Student: The target is a DUF6913 domain-containing protein from Belliella, with this sequence: MKIIKDEFIKSEIRKTRHLNTRKIAFPNTIHSVGILANDLQSFEQASDHLKVYFGENLKIDGYHGSILGYENEISSHDFSISGKPNEKILGFLSQNFDFIIVPTLKLSPYLLYLLVNSSCGFKIGFYSNENKEYLDLMIESQSKETETTIQQLLENFLKVKSAC

The starting binder is a nanobody, numbered sequentially along its chain: QVQLQESGGGLVQAGGSLRLSCAASGTLSIYRRAGWYRQAPGKEREFVATISNDGSTLYADSVKGRFTISRDNAKNTVYLQMNSLKPEDTAVYYCAVREPGSVNDKYWGQGTQVTVSS

Predicted starting complex, target first:
Amino acid sequence: MKIIKDEFIKSEIRKTRHLNTRKIAFPNTIHSVGILANDLQSFEQASDHLKVYFGENLKIDGYHGSILGYENEISSHDFSISGKPNEKILGFLSQNFDFIIVPTLKLSPYLLYLLVNSSCGFKIGFYSNENKEYLDLMIESQSKETETTIQQLLENFLKVKSAC
Amino acid sequence: QVQLQESGGGLVQAGGSLRLSCAASGTLSIYRRAGWYRQAPGKEREFVATISNDGSTLYADSVKGRFTISRDNAKNTVYLQMNSLKPEDTAVYYCAVREPGSVNDKYWGQGTQVTVSS
């Protein structure tokens, strides 16, 4: 079941890449941000830092792959056997985030599906061979600590924003 | 469900220190992140500090170097050590926790008043 779903989801990602017409647009104001992370710790670190840089009232939504029975979790159960997303996933895809942050070197197929199918105009994250095709602003980690890399990424985002 | 109760507030002169405690009625370690917030009269509630189970901490710029958050999961308690207090630190201080992966704090204490006189 999971293996079959993974292959359907990967096929859907490849199709979307060939049809990609996403318009890249640097956001003027920051009110809503999406987080896509493979694990809970990275998700929580990104959420905390976003609030420090943009305020406690920032709207944040997102998903991670750590399945503990809480909110903001994504797994194969959110997709049909043919790889079709449920209402939860469609709800995420309908949101107009100012940017999406990817504090992960490689997204699982479910999370990559969300990234690729989002209409969000600006996507930032960690540099890797896997990520470089999907992100608009990237930073290479020089630290083993994800939290430091998230901080550096957001500082660079703000430098780019101030230059526009 | 967890219930939170803050204590340790009071009146202190500028430059002084206070230590706030937040006692949890349940198992605090379930809540991977715990934080302190404050609200001055007529202002919106603002972030002060957060601490995770692994000891990672994050502070608002206005309190960095003066405030220290800590937690003791065995005692189900979160602490905020406040040094070099300023009149602008005057507020009701709230303790809060959130469920794993939640972006918003779910459980809040009743608050404790901190008043810093000049």
């Amino acid at each position: 079941m999971k293996i079959i779903k993974d292959e359907f989801i990967k096929s859907e990602i490849r199709k979307t890449r060939h049809l990609n017409t996403r318009k890249i647009a640097f956001p003027n104001t920051i009110h809503s941000v999406g987080i896509l992370a493979n694990d809970l710790q990275s998700f929580e670190q990104a959420s905390d830092h976003l609030k420090v840089y943009f305020g406690e009232n920032l709207k944040i939504d997102g998903y991670h792959g750590s399945i503990l029975g809480y909110e903001n979790e994504i797994s194969s159960h959110d997709f049909s056997i043919s790889g079709k997303p449920n209402e939860k996933i469609l709800g995420f895809l309908s949101q107009n985030f100012d940017f999406i942050i990817v504090p992960t070197l490689k997204l699982s197929p479910y999370l990559l599906y969300l990234l690729v199918n989002s209409s969000c105009g600006f996507k930032i994250g960690f540099y890797s061979n896997e990520n470089k095709e999907y992100l608009d602003l990237m930073i290479e980690s020089q630290s083993k600590e994800t939290e430091t890399t998230i901080q550096q990424l957001l500082e660079n985002f703000l430098k780019v924003k101030s230059a526009c | 469900q967890v219930q939170l109760q803050e204590s340790g507030g009071g009146l202190v002169q500028a430059g002084g220190s206070l230590r706030l405690s937040c006692a949890a009625s349940g198992t605090l370690s379930i809540y991977r992140r715990a934080g302190w917030y404050r609200q001055a009269p007529g202002k919106e509630r603002e972030f002060v500090a957060t601490i995770s189970n692994d000891g990672s901490t994050l502070y608002a710029d206005s309190v960095k170097g003066r405030f220290t958050i800590s937690r003791d999961n065995a005692k189900n308690t979160v602490y905020l050590q406040m040094n070099s207090l300023k009149p602008e630190d005057t507020a009701v201080y709230y303790c809060a926790v959130r469920e794993p992966g939640s972006v918003n704090d779910k459980y809040w204490g009743q608050g404790t008043q901190v008043t810093v006189s000049s």

Tutor: Every structure and outcome here comes from a prediction, and none from a binding measurement.

Student: The first step is T50S, in the binder's CDR2, where the threonine only grazes the target's D48. What happens?

Tutor: The prediction is essentially unchanged, so the starting design remains the reference. Serine makes no lasting contact. Elsewhere, the binder's R32 stops resting against the target's L40 and E44, binder D54 loses its hydrogen bond to target Q41, and binder N104 gains one to the backbone of target I60. The threonine's methyl group seems to matter little.

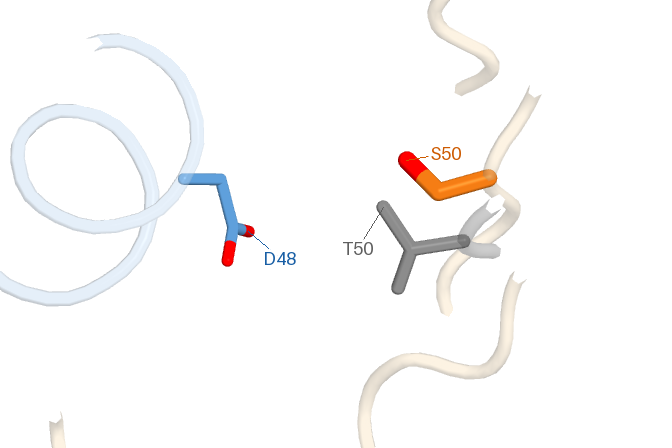
Binder mutation T50S beside D48, with the old side chain gray, the new one orange and target residues blue. Only one of the repeated predictions is pictured each time, with dashes for its possible hydrogen bonds; the text goes by what most predictions agree on, which may be fewer bonds.

Student: What about G101N in CDR3? The glycine's backbone forms a hydrogen bond with the target's E44.

Tutor: It comes out far behind in the prediction, with no reliable placement of the binder on the target. Glycine fits tight spaces and adopts backbone angles that other residues find costly, so asparagine may crowd the site or distort the loop.

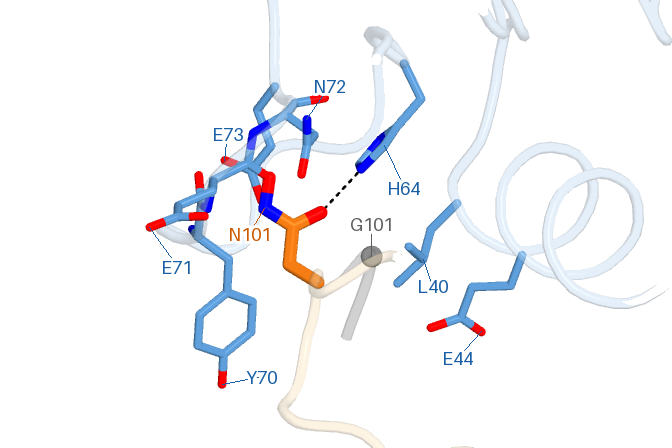
Binder mutation G101N with the target's L40, E44, H64 and Y70 to E73.

Student: In CDR1, R33 lies against the target's D48 and forms a salt bridge with it. How does R33L fare?

Tutor: It is predicted to bind more weakly, and its position on the target becomes uncertain. Leucine offers a greasy surface but no charge, which probably makes it a poor partner for aspartate.

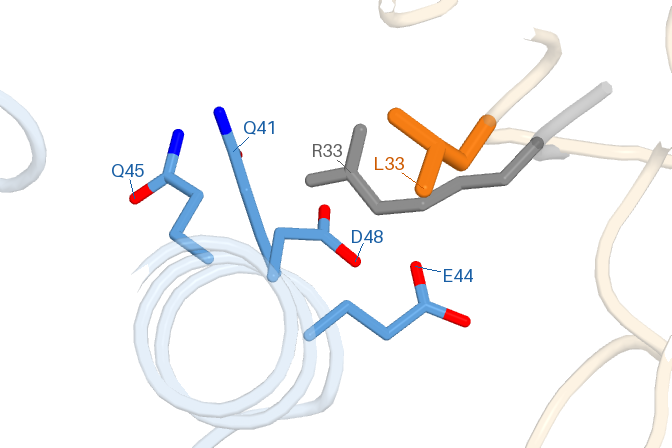
Binder mutation R33L with the target's Q41, E44, Q45 and D48.

Student: D54G removes a CDR2 side chain that hydrogen bonds to the target's Q41. What follows?

Tutor: The mutation is predicted to be harmless, though no improvement, and the reference stays. Glycine has no stable contact, and the binder's R32 loses both its packing and its salt bridge to target E44. Meanwhile, binder S56 gains a hydrogen bond to target E147, and binder K106 a salt bridge to target E71. Either these compensate or the lost contacts are worth little.

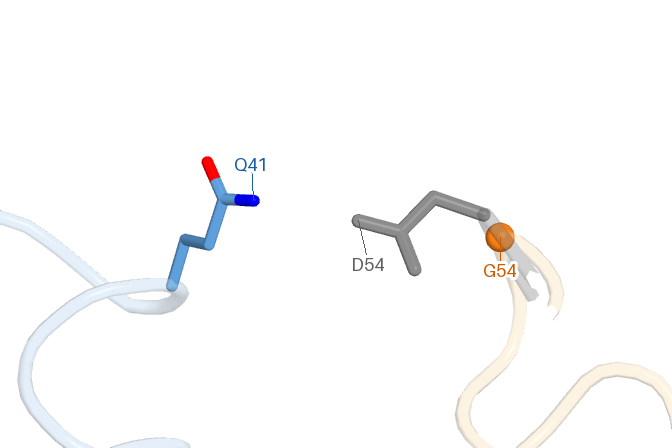
Binder mutation D54G beside the target's Q41.

Student: Suppose R33F puts an aromatic ring in place of the arginine paired with the target's D48.

Tutor: That is predicted to be very harmful, and no trustworthy arrangement of the complex emerges. A bulky, uncharged ring cannot replace the salt bridge and likely suits this acidic surface badly.

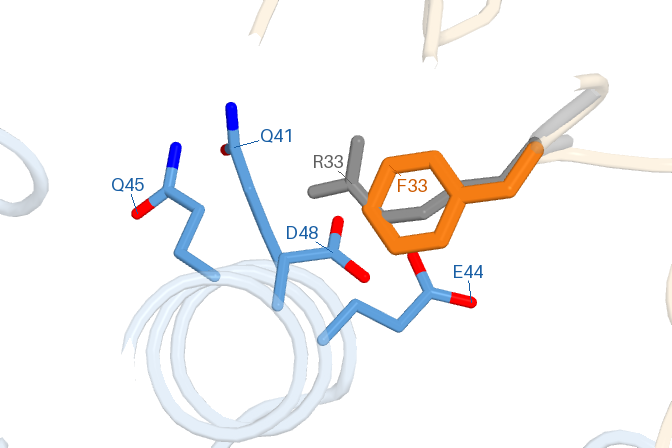
Binder mutation R33F, laid onto the reference pose, with the target's Q41, E44, Q45 and D48.

Student: S102A changes a CDR3 serine that brushes the target's E71 and N72. How does it do?

Tutor: This one comes out ahead in the prediction and becomes the new reference. Alanine makes no persistent contact with the target, so the contacts don't explain the gain. It may favor a useful loop shape, or spare a hydroxyl from losing water without finding a good partner.

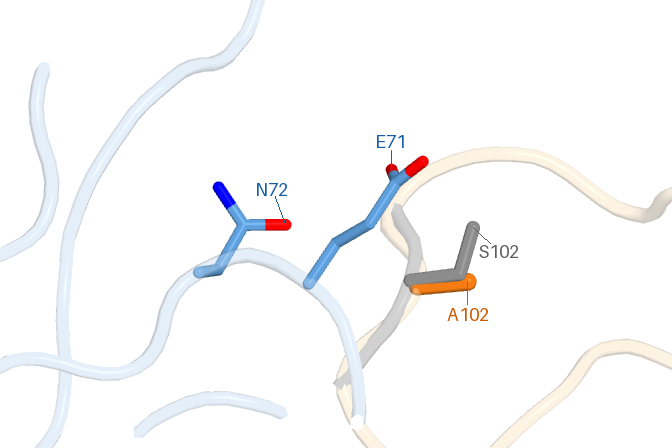
Binder mutation S102A with the target's E71 and N72.

Student: With S102A carried forward, the binder's R33 lies against the target's E44 as well as D48, still forming a salt bridge with D48. What does R33K do?

Tutor: The lysine variant is predicted to bind more weakly. It keeps that packing and the salt bridge, although the neighboring R32 loses its contacts with target L40 and E44. D54G sheds those too without a penalty, so they are an incomplete explanation. Charge alone appears insufficient, and arginine's broad, flat guanidinium group may fit better than lysine's amine.

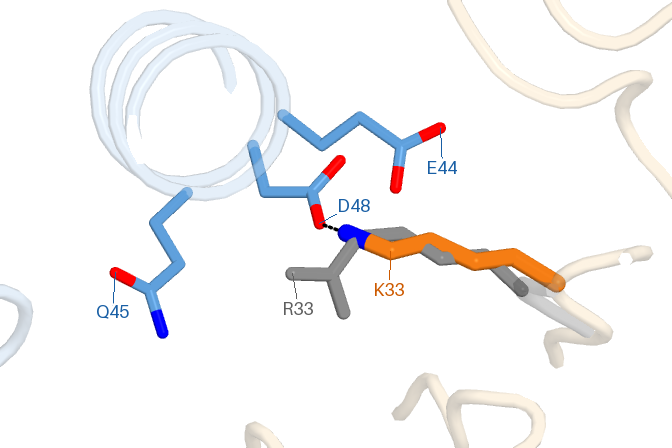
Binder mutation R33K with the target's E44, Q45 and D48.

Student: V103 in CDR3 nestles against the target's F43 and I60, and its backbone hydrogen bonds to target K51. What about V103Y?

Tutor: It falls far behind the reference in the prediction. Yet tyrosine keeps those contacts, reaches the target's D61 and N72, and hydrogen bonds to both and to the I60 backbone. Other parts shift: binder R33 lifts off target E44 and pairs with E147, binder L58 leaves target V52, and binder K106 approaches the like-charged target K51. The large ring may disturb how the whole binder sits, and extra contacts do not guarantee a better design.

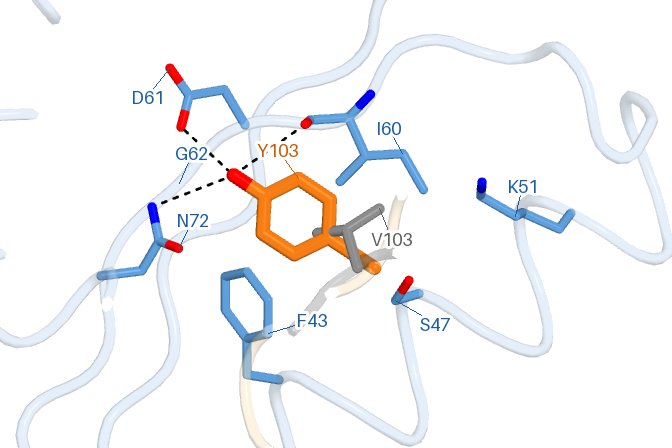
Binder mutation V103Y with the target's F43, S47, K51, I60, D61, G62 and N72.

Student: R98, also in CDR3, forms a salt bridge with the target's D48 but sits near its positively charged K51. How does R98F turn out?

Tutor: It is predicted to bind much more weakly, and the binder finds no dependable pose. Any relief from repulsion by K51 is presumably outweighed by losing the salt bridge or having to accommodate a ring.

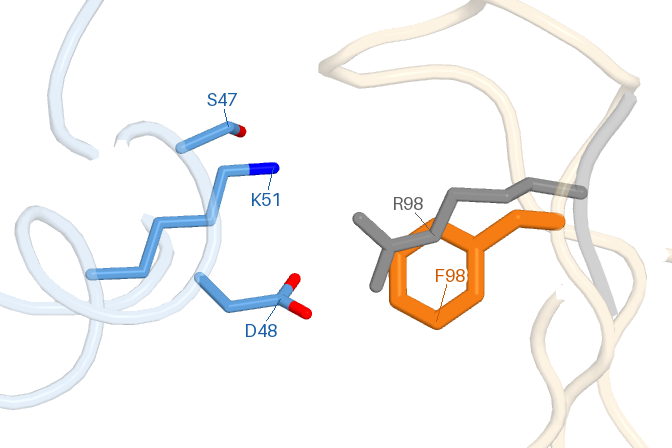
Binder mutation R98F with the target's S47, D48 and K51.

Student: And S56N, where the CDR2 serine makes only faint contact with the target's E147?

Tutor: The prediction puts it behind the reference. Asparagine skims the target's Q41, Q45 and E147 without engaging any firmly. The contacts give no clear reason, though the larger amide may be awkward to fit here.

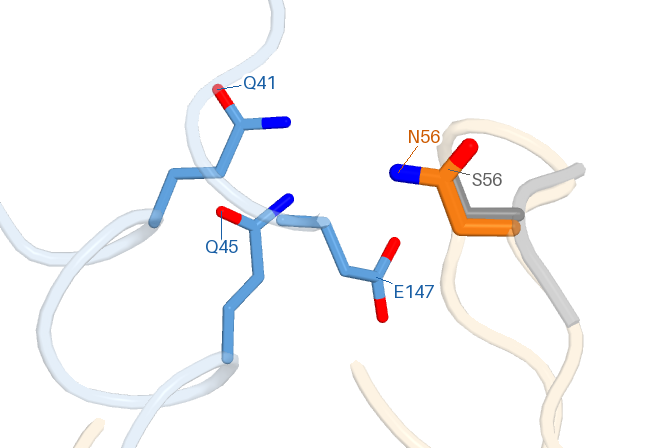
Binder mutation S56N with the target's Q41, Q45 and E147.

Student: R33N puts a neutral polar residue where arginine lies along the target's E44 and pairs with D48. What is the result?

Tutor: A large loss in predicted binding. Asparagine hydrogen bonds to D48, but the salt bridge and packing are gone. Among other shifts, binder R32 leaves target L40 and binder D54 loses its bond to target Q41. A short, neutral amide seems unable to stand in for arginine's reach and charge.

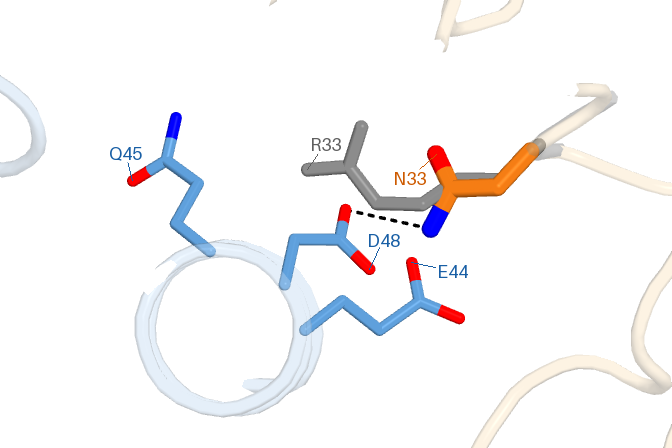
Binder mutation R33N with the target's E44, Q45 and D48.

Student: R33M offers a long, flexible side chain at that same spot against the target's E44 and D48. How does it compare?

Tutor: It also comes out far behind in the prediction. Methionine hardly reaches D48, while binder R32 takes up a salt bridge with that aspartate and leaves target L40. Taken together, the mutations at 33 suggest that neither length nor charge suffices alone, and that arginine's particular end group matters.

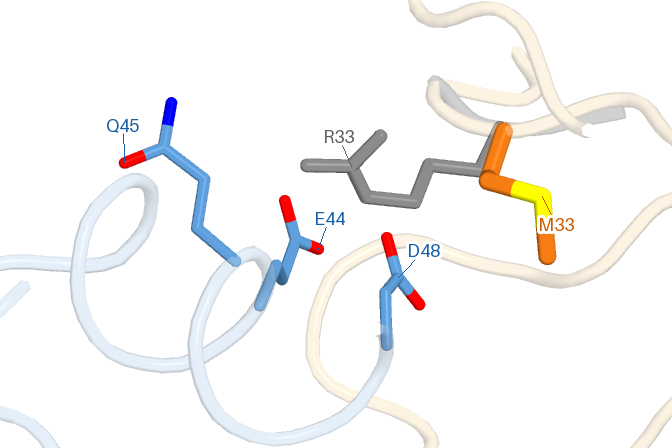
Binder mutation R33M with the target's E44, Q45 and D48.

Student: G101K places a positive charge where the glycine backbone bonds to the target's E44. What does the prediction say?

Tutor: It is predicted to be strongly harmful, leaving the binding mode unresolved. Acidic target residues are nearby, but a complementary charge is probably of little use if the loop cannot accommodate the side chain.

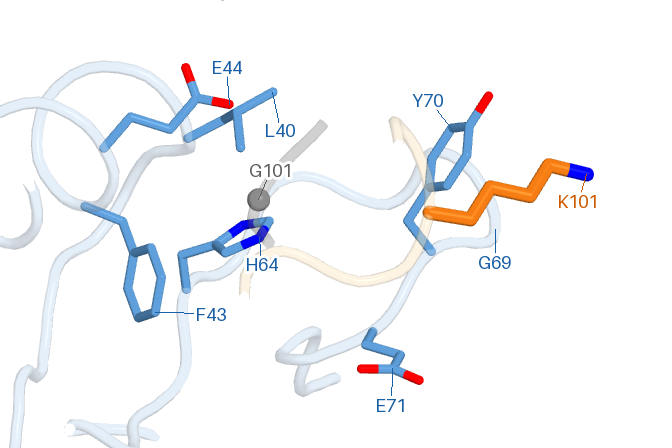
Binder mutation G101K, laid onto the reference pose, with the target's L40, F43, E44, H64, G69, Y70 and E71.

Student: What about V103Q, replacing the valine that sits against the target's F43 and I60 and bonds through its backbone to K51?

Tutor: Much weaker binding is predicted, with no convincing docked arrangement. Glutamine brings a polar amide to a hydrophobic patch. Considered alongside tyrosine, it suggests that this site prefers a compact, nonpolar side chain.

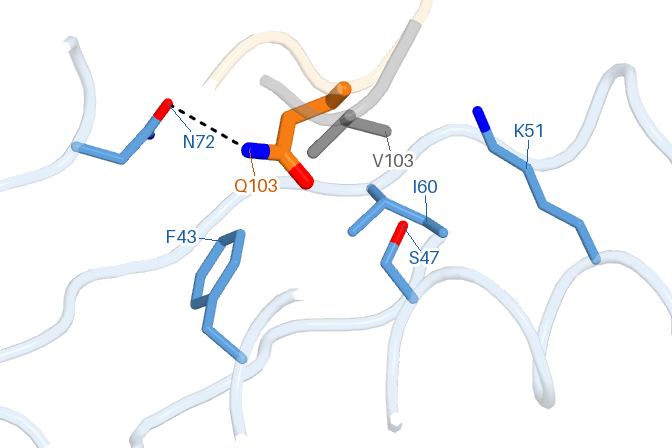
Binder mutation V103Q with the target's F43, S47, K51, I60 and N72.

Student: G101A adds just a methyl group to the glycine bonded to the target's E44. How does that go?

Tutor: It comes out behind in the prediction, though by less than asparagine or lysine. Alanine keeps the backbone bond and touches target E71. Around it, binder R98 moves against target E44 and forms a salt bridge, binder R33 leaves that residue and pairs with target E147, and the binder's own framework E44 loses its hydrogen bond to target N57. Even a methyl seems to disturb the fit, consistent with tight space or a need for glycine's backbone angles.

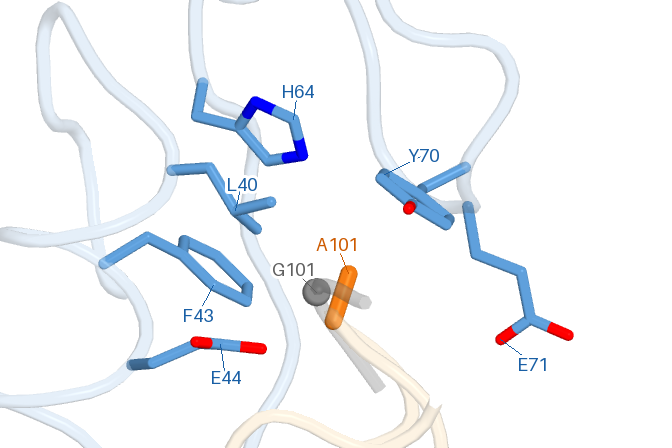
Binder mutation G101A with the target's L40, F43, E44, H64, Y70 and E71.

Student: D54N takes the charge off the aspartate that hydrogen bonds to the target's Q41. Does it matter?

Tutor: It comes out level in the prediction, so the reference is kept. Asparagine only brushes Q41, and binder S56 gains a hydrogen bond to target E147, as it does with D54G. Both mutations suggest that the bond to Q41 is dispensable.

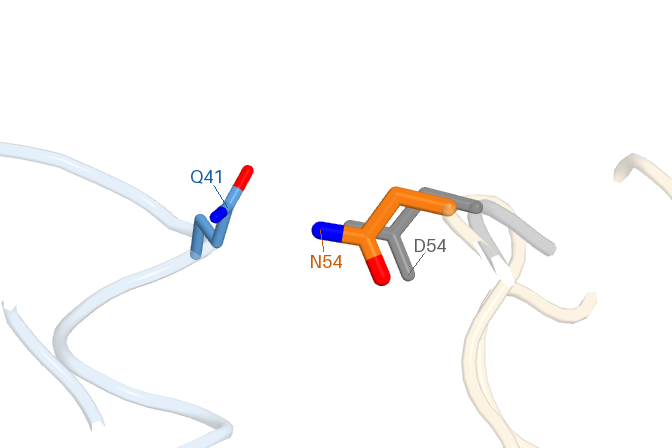
Binder mutation D54N beside the target's Q41.

Student: D105P changes a CDR3 aspartate that has no lasting contact with the target. What happens?

Tutor: It is predicted to bind more tightly and becomes the reference. Proline makes no steady contact either, but binder R33 gains a salt bridge to target E44. Proline may stiffen CDR3 in a suitable shape, or removing a negative charge may help near an acidic surface. This step cannot separate those explanations.

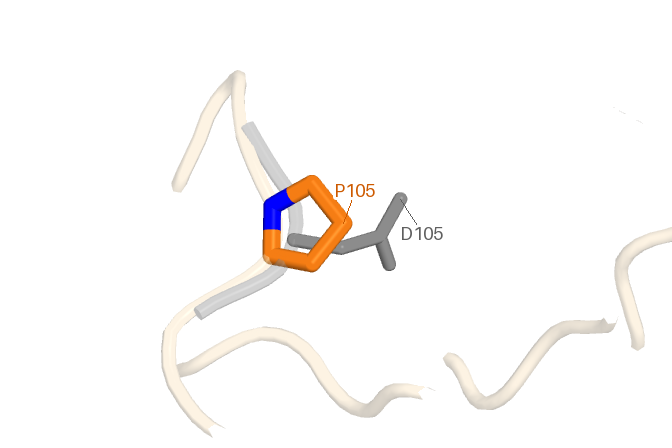
Binder mutation D105P, with no target residue close enough to be drawn.

Student: Which design is best overall?

Tutor: The one carrying S102A+D105P, which comes out far ahead of the start in the prediction and has a confidently modelled interface. Its sequence is: QVQLQESGGGLVQAGGSLRLSCAASGTLSIYRRAGWYRQAPGKEREFVATISNDGSTLYADSVKGRFTISRDNAKNTVYLQMNSLKPEDTAVYYCAVREPGAVNPKYWGQGTQVTVSS

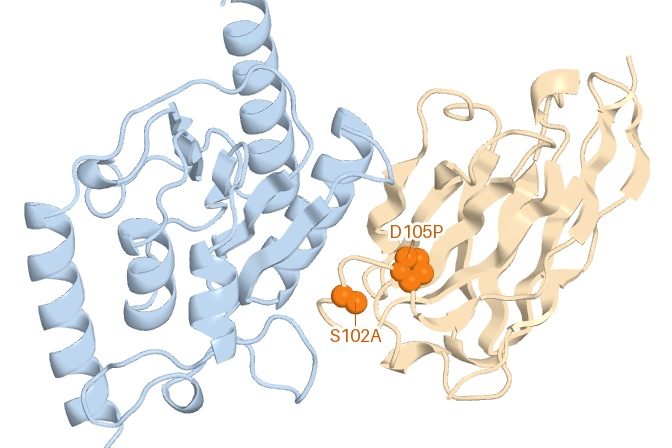
The whole final complex, with the target pale blue, the binder pale orange and the side chains at binder positions 102 and 105 as orange spheres.

Student: So what does this target want from a binder?

Tutor: The predictions favor arginines facing the acidic helix that bears the target's E44 and D48. Binder R33 pairs with both, and binder R98 with D48. In CDR3, they favor glycine at 101, its backbone bonded to target E44, and a compact hydrophobic valine at 103 against target F43 and I60.

Other modelled contacts go untested by mutation. These include binder R32 with target L40 and E44, binder L58 and F47 with target V52, binder Y37 with target E56, and binder E99 and P100 with target Y70.

The predicted gains come from alanine at binder position 102 and proline at 105, neither in steady contact with the target, while positions 50 and 54 tolerate the changes tried. The predictions argue against replacing R33 even with lysine, putting phenylalanine at 98, adding a side chain at 101, placing a larger or polar residue at 103, or enlarging S56 to asparagine.